The target was a HEPN domain-containing protein from Bacillota.

Target sequence: MGVENLLQKSEDNFKTASWAERNNLYDAAVSRYYYSLYEKIIYISKKKGFYTKPPSGQDSHVFTINEFTNNLLSSLPPQEVAKLSPMFKLKRLRVDADYNEDRIDNKNEFNLAFKFYFNSINEVLDKLV

Starting minibinder sequence: MDIDKEFSEDLKEQIQIFKDFAKKYIKRNGSTKKTKKKLKKLLFYMLKFLAKGYPPLKKALSQ

Structure prediction before any mutation:
């Protein structure tokens, strides 16, 4: 019951990101697309029973993504798990999008640096929802 | 924008991610031939997939 709210939050962030993208607000799109993936990772981890609360003093995103991919390698082929590894690149791009004074103002830059990897990750995650 | 530098930084990050991931995976699953083979495949596909996001750089490197 409560875990399904997390999936709903992921879907809400995806819709918000899609709107931002259509309006050429690429920093906002990066931020919302990233969180839609991160929430979906947590949702899947909880549904599959291998979610682990991040220990204090560690980057909670890095810990959660590592736990997710480590557990998936036991049941998915390496080719599929490898598609998730750019999640750390997307995390870095999200930090930049939120706080860097430079703006993403070019659709091609957004598509090549972020959206290509986003689509690949989201495709894998949607198979697991 | 320096595409060569961006790819080099992304590559370095992916290799470090793999090292940390592999250490944890071996600790949990044992240092067996099966585990090592799986991790080698993972690294290969991680780097191959990263390169797909850099088509101009991939083309230059293939020449």
């Amino acid at each position: 019951m409560g875990v399904e709210n997390l999936l709903q939050k992921s879907e809400d962030n995806f819709k918000t990101a899609s709107w931002a993208e259509r309006n050429n607000l690429y920093d906002a799109a990066v931020s919302r697309y990233y969180y839609s993936l991160y929430e979906k990772i947590i949702y899947i981890s909880k549904k599959k029973g291998f979610y682990t609360k991040p220990p204090s003093g560690q980057d909670s995103h890095v810990f959660t993504i590592n736990e997710f991919t480590n557990n998936l390698l036991s049941s998915l082929p390496p080719q599929e798990v490898a598609k998730l590894s750019p999640m750390f690149k997307l995390k870095r791009l999200r930090v930049d999008a939120d706080y860097n004074e430079d703006r993403i103002d070019n659709k091609n830059e957004f598509n090549l640096a972020f959206k290509f990897y986003f689509n690949s990750i989201n495709e894998v995650l949607d198979k697991l929802v | 924008m320096d595409i060569d530098k961006e790819f080099s930084e992304d590559l370095k990050e992916q290799i470090q991610i793999f090292k940390d991931f592999a250490k944890k995976y071996i600790k949990r699953n044992g240092s067996t031939k099966k585990t090592k083979k799986k991790l080698k495949k993972l690294l290969f596909y991680m780097l191959k997939f990263l390169a797909k996001g850099y088509p101009p750089l991939k083309k230059a490197l293939s020449q």

All structures and binding outcomes described here were predicted, and none rests on an experimental measurement.

## Variant 1: Tyr54 to Trp

The predicted affinity of the Tyr54 to Trp variant came out behind that of the starting design, which remained the incumbent. The binder's Tyr54, in the loop after helix 2, had hydrogen-bonded to target Lys89. Tryptophan lacks the hydroxyl and only grazed target Lys89 and Tyr117. Binder Gln14 and Leu50 also lost hydrogen bonds, suggesting that the larger ring unsettled its surroundings.

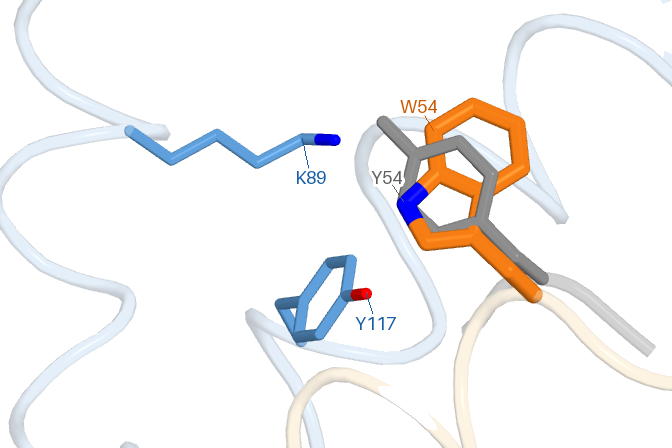
Tyr54 to Trp near target Lys89 and Tyr117, with the old side chain gray, the new one orange and target residues blue. The close-ups each come from a single predicted structure, whose polar contacts are dashed; the text goes by what most predictions agree on, which may be fewer bonds.

## Variant 2: Lys24 to Arg

Applied to the incumbent, Lys24 to Arg was predicted to be binding-neutral and was not kept. This helix 1 position retained its salt bridge to target Glu67 but gave up contact with target Asn70. One long, positively charged side chain apparently served as well as the other.

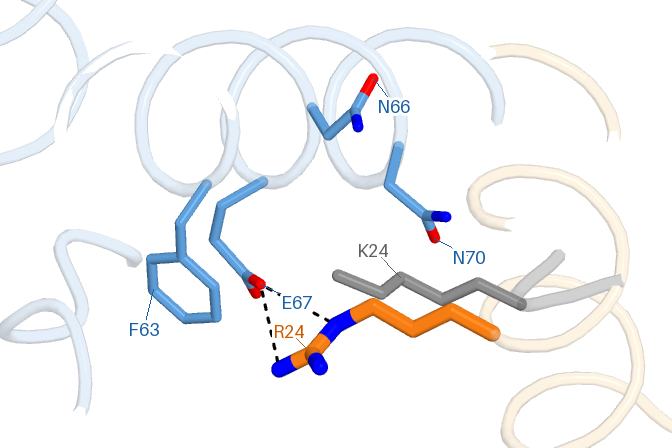
Lys24 to Arg beside target Phe63, Asn66, Glu67 and Asn70.

## Variant 3: Ala51 to Phe

The Ala51 to Phe substitution left modelled affinity about the same, and the incumbent stood. Neither side chain at this helix 2 position made lasting contact with the target, so the added hydrophobic surface had no partner there.

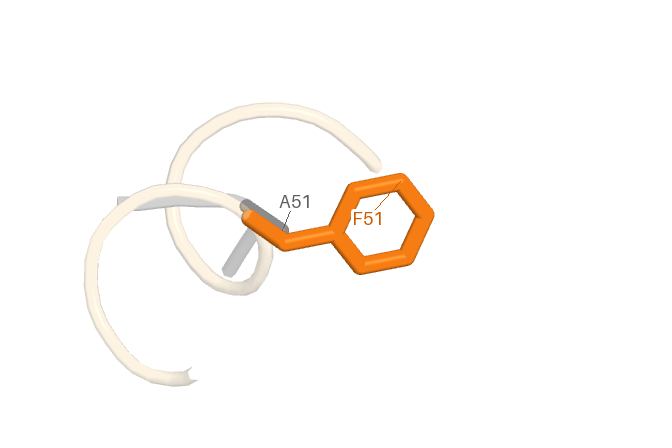
Ala51 to Phe, with no target residue close enough to be drawn.

## Variant 4: Lys52 to Arg

Our calculations indicated that Lys52 to Arg was neutral toward complex formation, so lysine stayed. Both residues lay against target Phe116 from the end of helix 2. Either can cover an aromatic ring with its long aliphatic stem, which probably made them interchangeable.

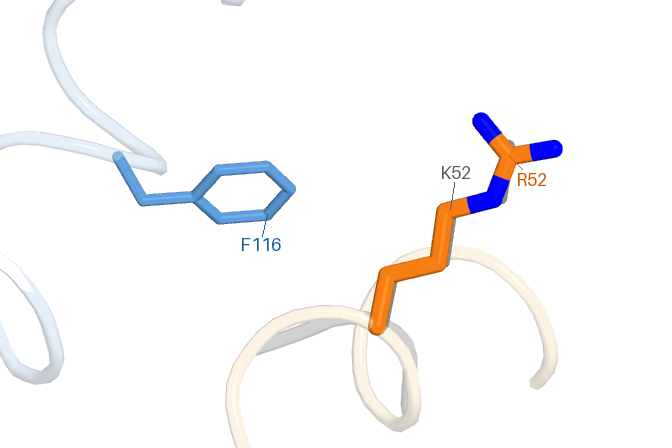
Lys52 to Arg against target Phe116.

## Variant 5: Lys24 to Tyr

With Lys24 to Tyr in place, the binder was predicted to underperform the incumbent. Tyrosine touched target Asn66, Glu67 and Asn70, but replaced the salt bridge to Glu67 with a hydrogen bond. Farther off, binder Gln14 and Leu50 lost hydrogen bonds and Lys52 left target Phe116. The local gains apparently did not repay the lost charge and these distant changes.

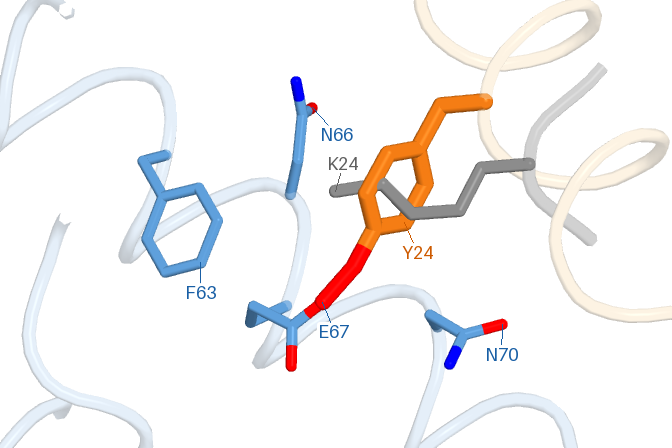
Lys24 to Tyr beside target Phe63, Asn66, Glu67 and Asn70.

## Variant 6: Leu39 to Tyr, Lys41 to Met, Tyr45 to Gln

Judged against the incumbent, the combination of Leu39 to Tyr, Lys41 to Met and Tyr45 to Gln conferred diminished predicted binding. Along helix 2, Met41 and Gln45 kept their predecessors' contacts with target Pro78 and Gln79, respectively. Tyr39 hydrogen-bonded to target Asn70 and pressed against Leu73, while binder Phe21, Tyr25 and Lys38 lost interactions with that leucine. Crowding was plausible, but no single substitution could be blamed.

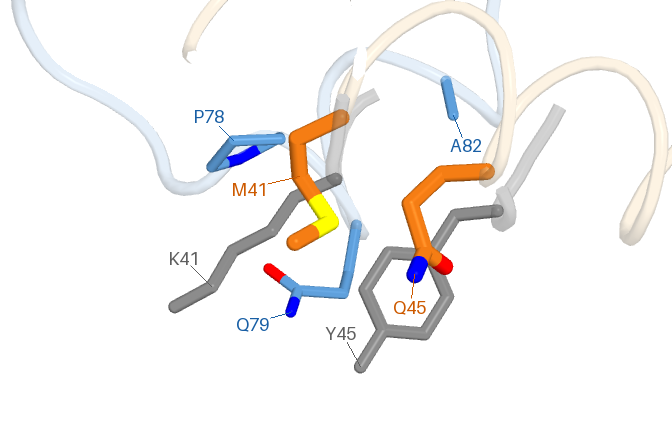
Tyr45 to Gln and Lys41 to Met near target Pro78, Gln79 and Ala82.

## Variant 7: Ile17 to Asn, Tyr25 to Glu, Leu50 to Ile

The computed affinity of the variant carrying Ile17 to Asn, Tyr25 to Glu and Leu50 to Ile fell short of the incumbent's. Ile50 kept the backbone hydrogen bond to target Tyr117 and added packing with Pro86, Lys89 and Tyr117. On helix 1, however, Asn17 and Glu25 now presented polar groups to the target's hydrophobic Phe88 and Leu73. That mismatch may have outweighed the gain, though the effects were not separated.

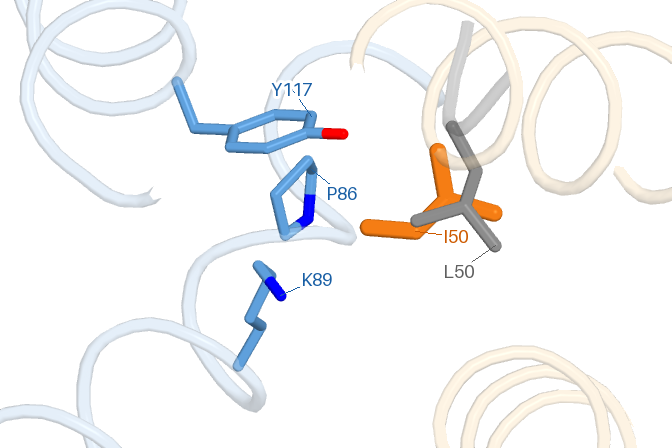
Leu50 to Ile near target Pro86, Lys89 and Tyr117.

## Variant 8: Glu13 to Leu, Leu50 to Phe, Tyr54 to Lys

Applied together to the incumbent, Glu13 to Leu, Leu50 to Phe and Tyr54 to Lys strongly disfavored predicted binding. On helix 1, Leu13 touched target Arg92 but could not reproduce glutamate's salt bridge. Phe50 lost the backbone hydrogen bond to target Tyr117, and Lys54 abandoned target Lys89, perhaps repelled by its like charge. Any of these changes could have contributed.

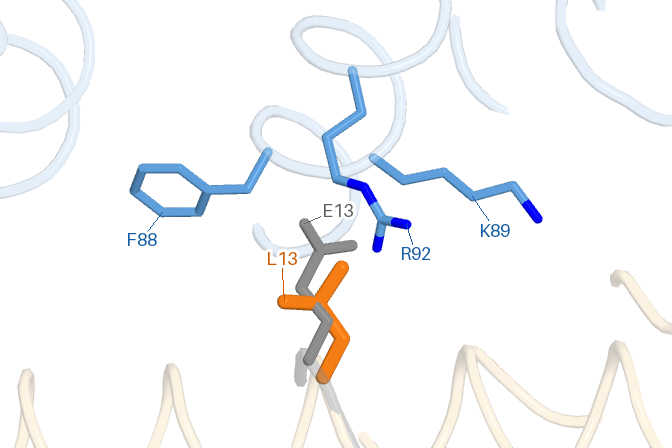
Glu13 to Leu near target Phe88, Lys89 and Arg92.

## Variant 9: Ile17 to Leu, Tyr25 to Arg, Lys41 to Tyr

The substitutions Ile17 to Leu, Tyr25 to Arg and Lys41 to Tyr jointly compromised modelled affinity. Leu17 still met target Phe88, and Tyr41 still met target Pro78. Arg25 stayed against target Leu73 and exchanged tyrosine's packing with Asn70 for hydrogen bonds to it. These largely preserved contacts did not explain the decline.

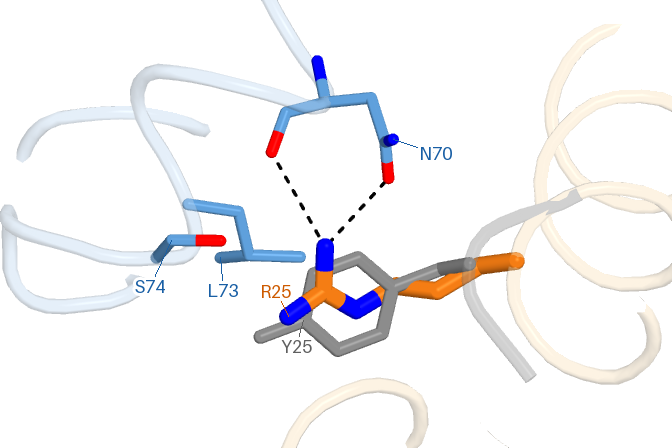
Tyr25 to Arg near target Asn70, Leu73 and Ser74.

## Variant 10: Tyr54 to Glu

Our calculations indicated that Tyr54 to Glu disfavored complex formation relative to the incumbent. Glutamate turned the hydrogen bond with target Lys89 into a salt bridge, while binder Gln14 lost its packing against target Ser85. Complementary charge was thus not enough. Since tryptophan had also fared worse, tyrosine's particular size and shape may have mattered.

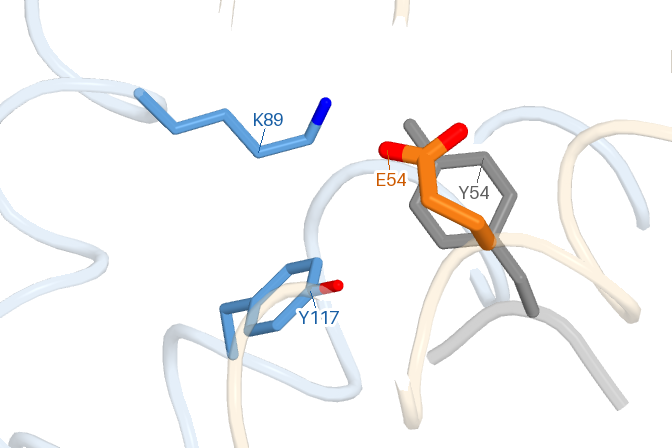
Tyr54 to Glu near target Lys89 and Tyr117.

## Variant 11: Leu39 to Gly

With Leu39 to Gly in place, the binder fell far below the incumbent in predicted binding. Leucine had only brushed target Leu73, yet without it the binder could not be placed reliably on the target. Glycine removes a hydrophobic side chain and destabilizes helices, so the damage may have been to the binder's own fold.

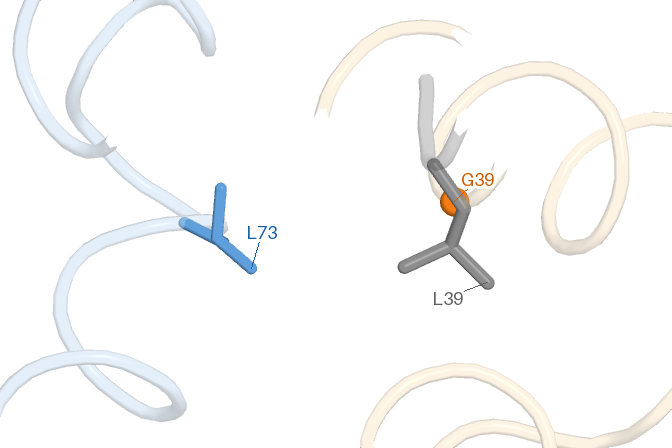
Leu39 to Gly near target Leu73.

## Variant 12: Gly53 to Tyr

Judged against the incumbent, Gly53 to Tyr conferred greatly diminished predicted binding. At the end of helix 2, glycine's backbone had hydrogen-bonded to target Tyr117. Tyrosine found no stable contact, and neighboring Leu50 and Lys52 lost their holds on target Tyr117 and Phe116. The ring was probably too bulky for so close an approach.

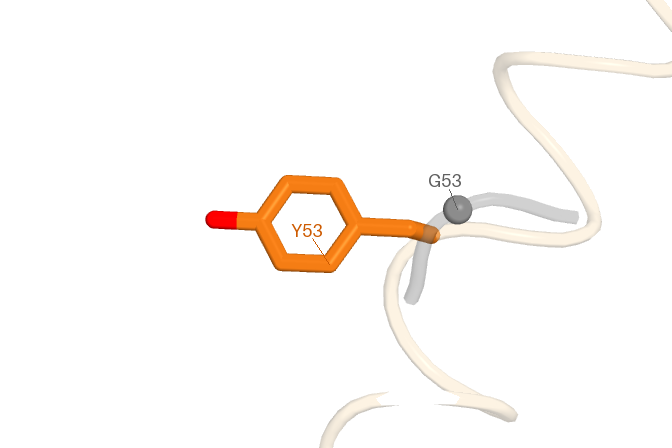
Gly53 to Tyr, with the old binder laid onto the new pose and no target residue close enough to be drawn.

## Variant 13: Phe49 to Arg

The modelled affinity of the Phe49 to Arg variant came out far behind the incumbent's. Phenylalanine had reached from helix 2 into a site formed by target Lys83, Pro86, Phe116, Tyr117 and Ser120. Arginine touched Lys83 and hydrogen-bonded to Ser120 but lost the proline and aromatic contacts. This largely nonpolar site seemed ill suited to a charged group.

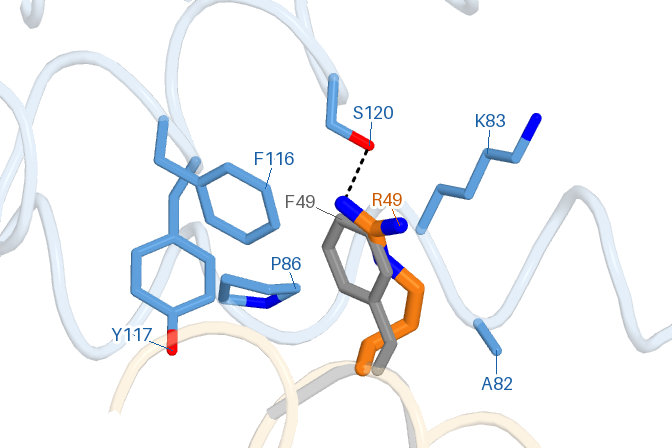
Phe49 to Arg among target Lys83, Pro86, Phe116, Tyr117 and Ser120.

## Variant 14: Gly53 to Lys

Applied to the incumbent, Gly53 to Lys was predicted to disfavor binding severely. Lysine lay against target Phe116 and Tyr117 and hydrogen-bonded to the backbone of Leu112, but brought its positive charge close to target Lys89. Binder Asp10 also lost its salt bridge to target Arg92. Repulsion, perhaps compounded by the side chain's length, was a plausible cause.

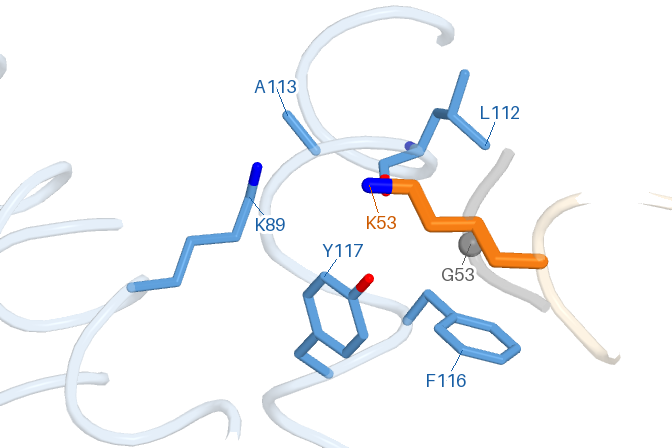
Gly53 to Lys among target Lys89, Leu112, Ala113, Phe116 and Tyr117.

## Variant 15: Leu39 to Arg

The Leu39 to Arg substitution sharply compromised predicted affinity. As with glycine, the slight contact with target Leu73 gave way to a complex too uncertain to interpret. Arginine is comfortable in helices, so the two results together suggested a need for a hydrophobic side chain here, possibly to support the binder's core.

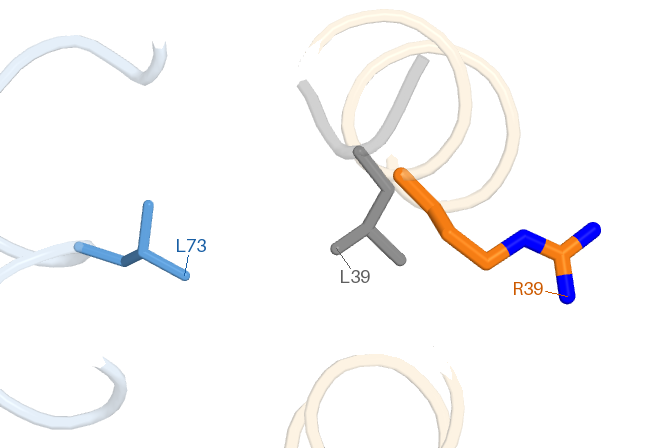
Leu39 to Arg near target Leu73.

## Variant 16: Lys24 to Trp

Our calculations indicated that Lys24 to Trp disfavored complex formation, leaving the starting design as the incumbent. Tryptophan rested against target Glu67 and Asn70 without forming a salt bridge. Taken with the arginine and tyrosine variants, this suggested that the polar patch preferred a flexible cation to an aromatic ring.

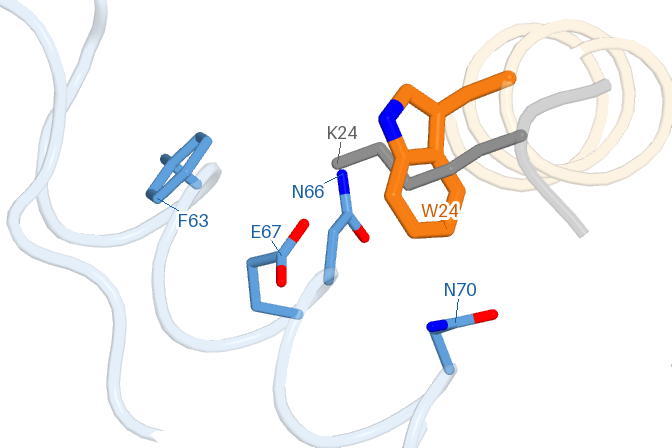
Lys24 to Trp beside target Phe63, Asn66, Glu67 and Asn70.

## Variant 17: Phe49 to Leu

With Phe49 to Leu in place, the binder was predicted to outperform the incumbent, and it took over that role. Leucine reached the same target residues as phenylalanine: Lys83, Pro86, Phe116, Tyr117 and Ser120. Nothing was added, and the losses elsewhere included the hydrogen bond from binder Tyr54 to target Lys89. The contacts therefore did not explain the gain, although a smaller side chain that remained hydrophobic may have fitted more easily.

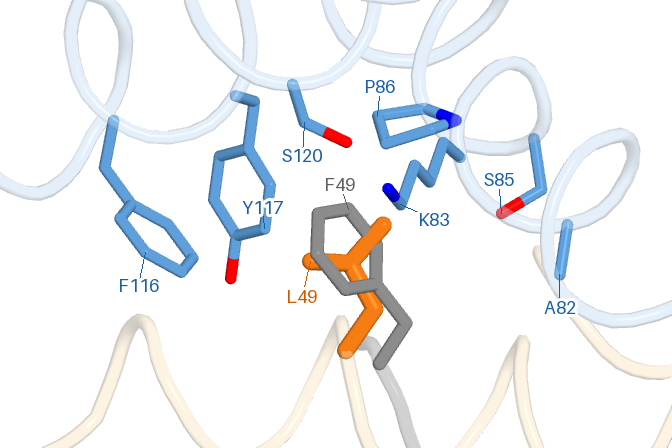
Phe49 to Leu among target Lys83, Pro86, Phe116, Tyr117 and Ser120.

## Variant 18: Arg28 to Lys, Lys38 to Trp, Gly53 to Asn

Judged against the Leu49 incumbent, the combination of Arg28 to Lys, Lys38 to Trp and Gly53 to Asn conferred improved predicted binding and was carried forward. On helix 1, Lys28 traded arginine's salt bridge with target Glu67 for contact with Ser74. On helix 2, Trp38 gave up lysine's interactions with target Leu73 and covered the nonpolar Pro78 and Val81.

Asn53 lay against target Phe116 and hydrogen-bonded to Tyr117 and the backbone of Leu112. Short and uncharged, it may have avoided the difficulties of tyrosine and lysine. Binder Met1 also reached target Glu109 and Leu112, and binder Asp10 exchanged its salt bridge with target Arg92 for a hydrogen bond to Tyr117. No substitution could be credited alone.

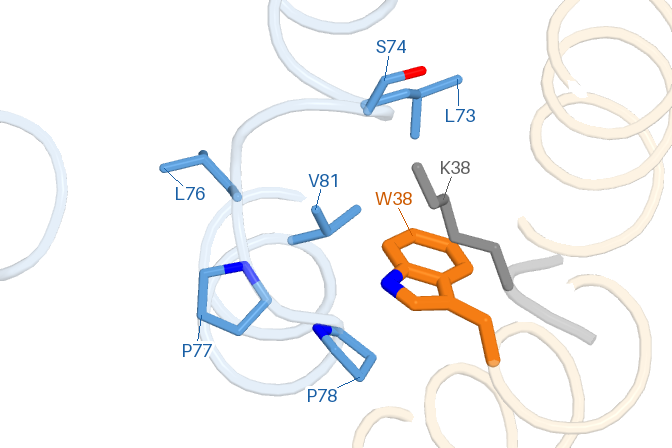
Lys38 to Trp near target Leu73, Ser74, Pro78 and Val81.

## Variant 19: Leu50 to Gly

The predicted affinity of the Leu50 to Gly variant came out far behind that of the new incumbent. Both residues only skimmed target Tyr117, but binder Asp10 lost its packing with target Lys89 and its hydrogen bond to Tyr117, and Met1 left target Leu112. Leucine may have braced this end of the binder in a way that flexible glycine could not.

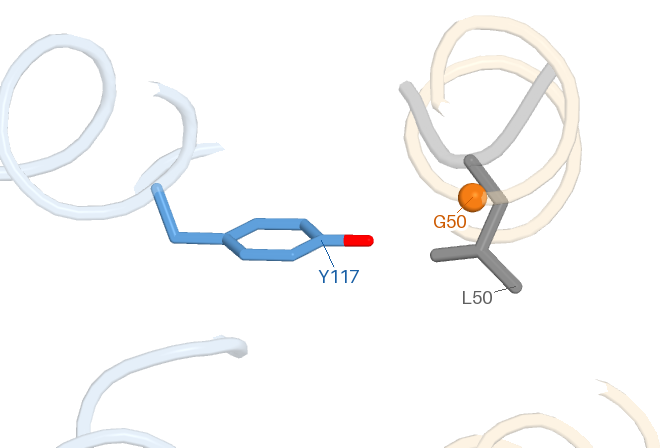
Leu50 to Gly near target Tyr117.

## The resulting design

The best design was variant 18, which carried Arg28 to Lys, Lys38 to Trp, Phe49 to Leu and Gly53 to Asn. Its predicted binding was far better than that of the starting design, and its interface was modelled with confidence.

Final sequence: MDIDKEFSEDLKEQIQIFKDFAKKYIKKNGSTKKTKKWLKKLLFYMLKLLAKNYPPLKKALSQ

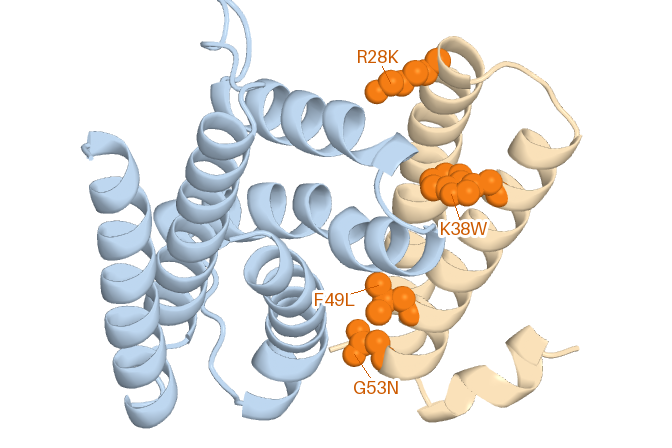
The final complex, with the target pale blue, the binder pale orange and side chains that differ from the start shown as orange spheres.

## What the predictions favored

The predictions favored hydrophobic side chains along both binder helices. Ile17, Phe21 and Tyr25 covered the target surface around Leu73, Ser85 and Phe88, while Trp38, Leu42, Tyr45 and Met46 lined the target stretch from Pro78 to Ala82. Position 49, facing target Pro86 and Phe116, gave the only isolated gain, with leucine preferred to phenylalanine and arginine strongly disfavored.

Around this surface, the favored design paired acidic Asp10 and Glu13 with target Lys89 and Arg92, and hydrogen-bonded Gln14 to target Ser85. Lysine and arginine served equally at binder positions 24 and 52, and tyrosine was the best residue tried at 54. Position 53 accepted glycine or a short, neutral amide, although Asn53, like Trp38 and Lys28, was tested only in combination.

The predictions argued against aromatic rings at position 24, tyrosine or lysine at 53, and removal of the leucines at 39 and 50. Those leucines scarcely met the target, yet losing either side chain was among the costliest changes modelled.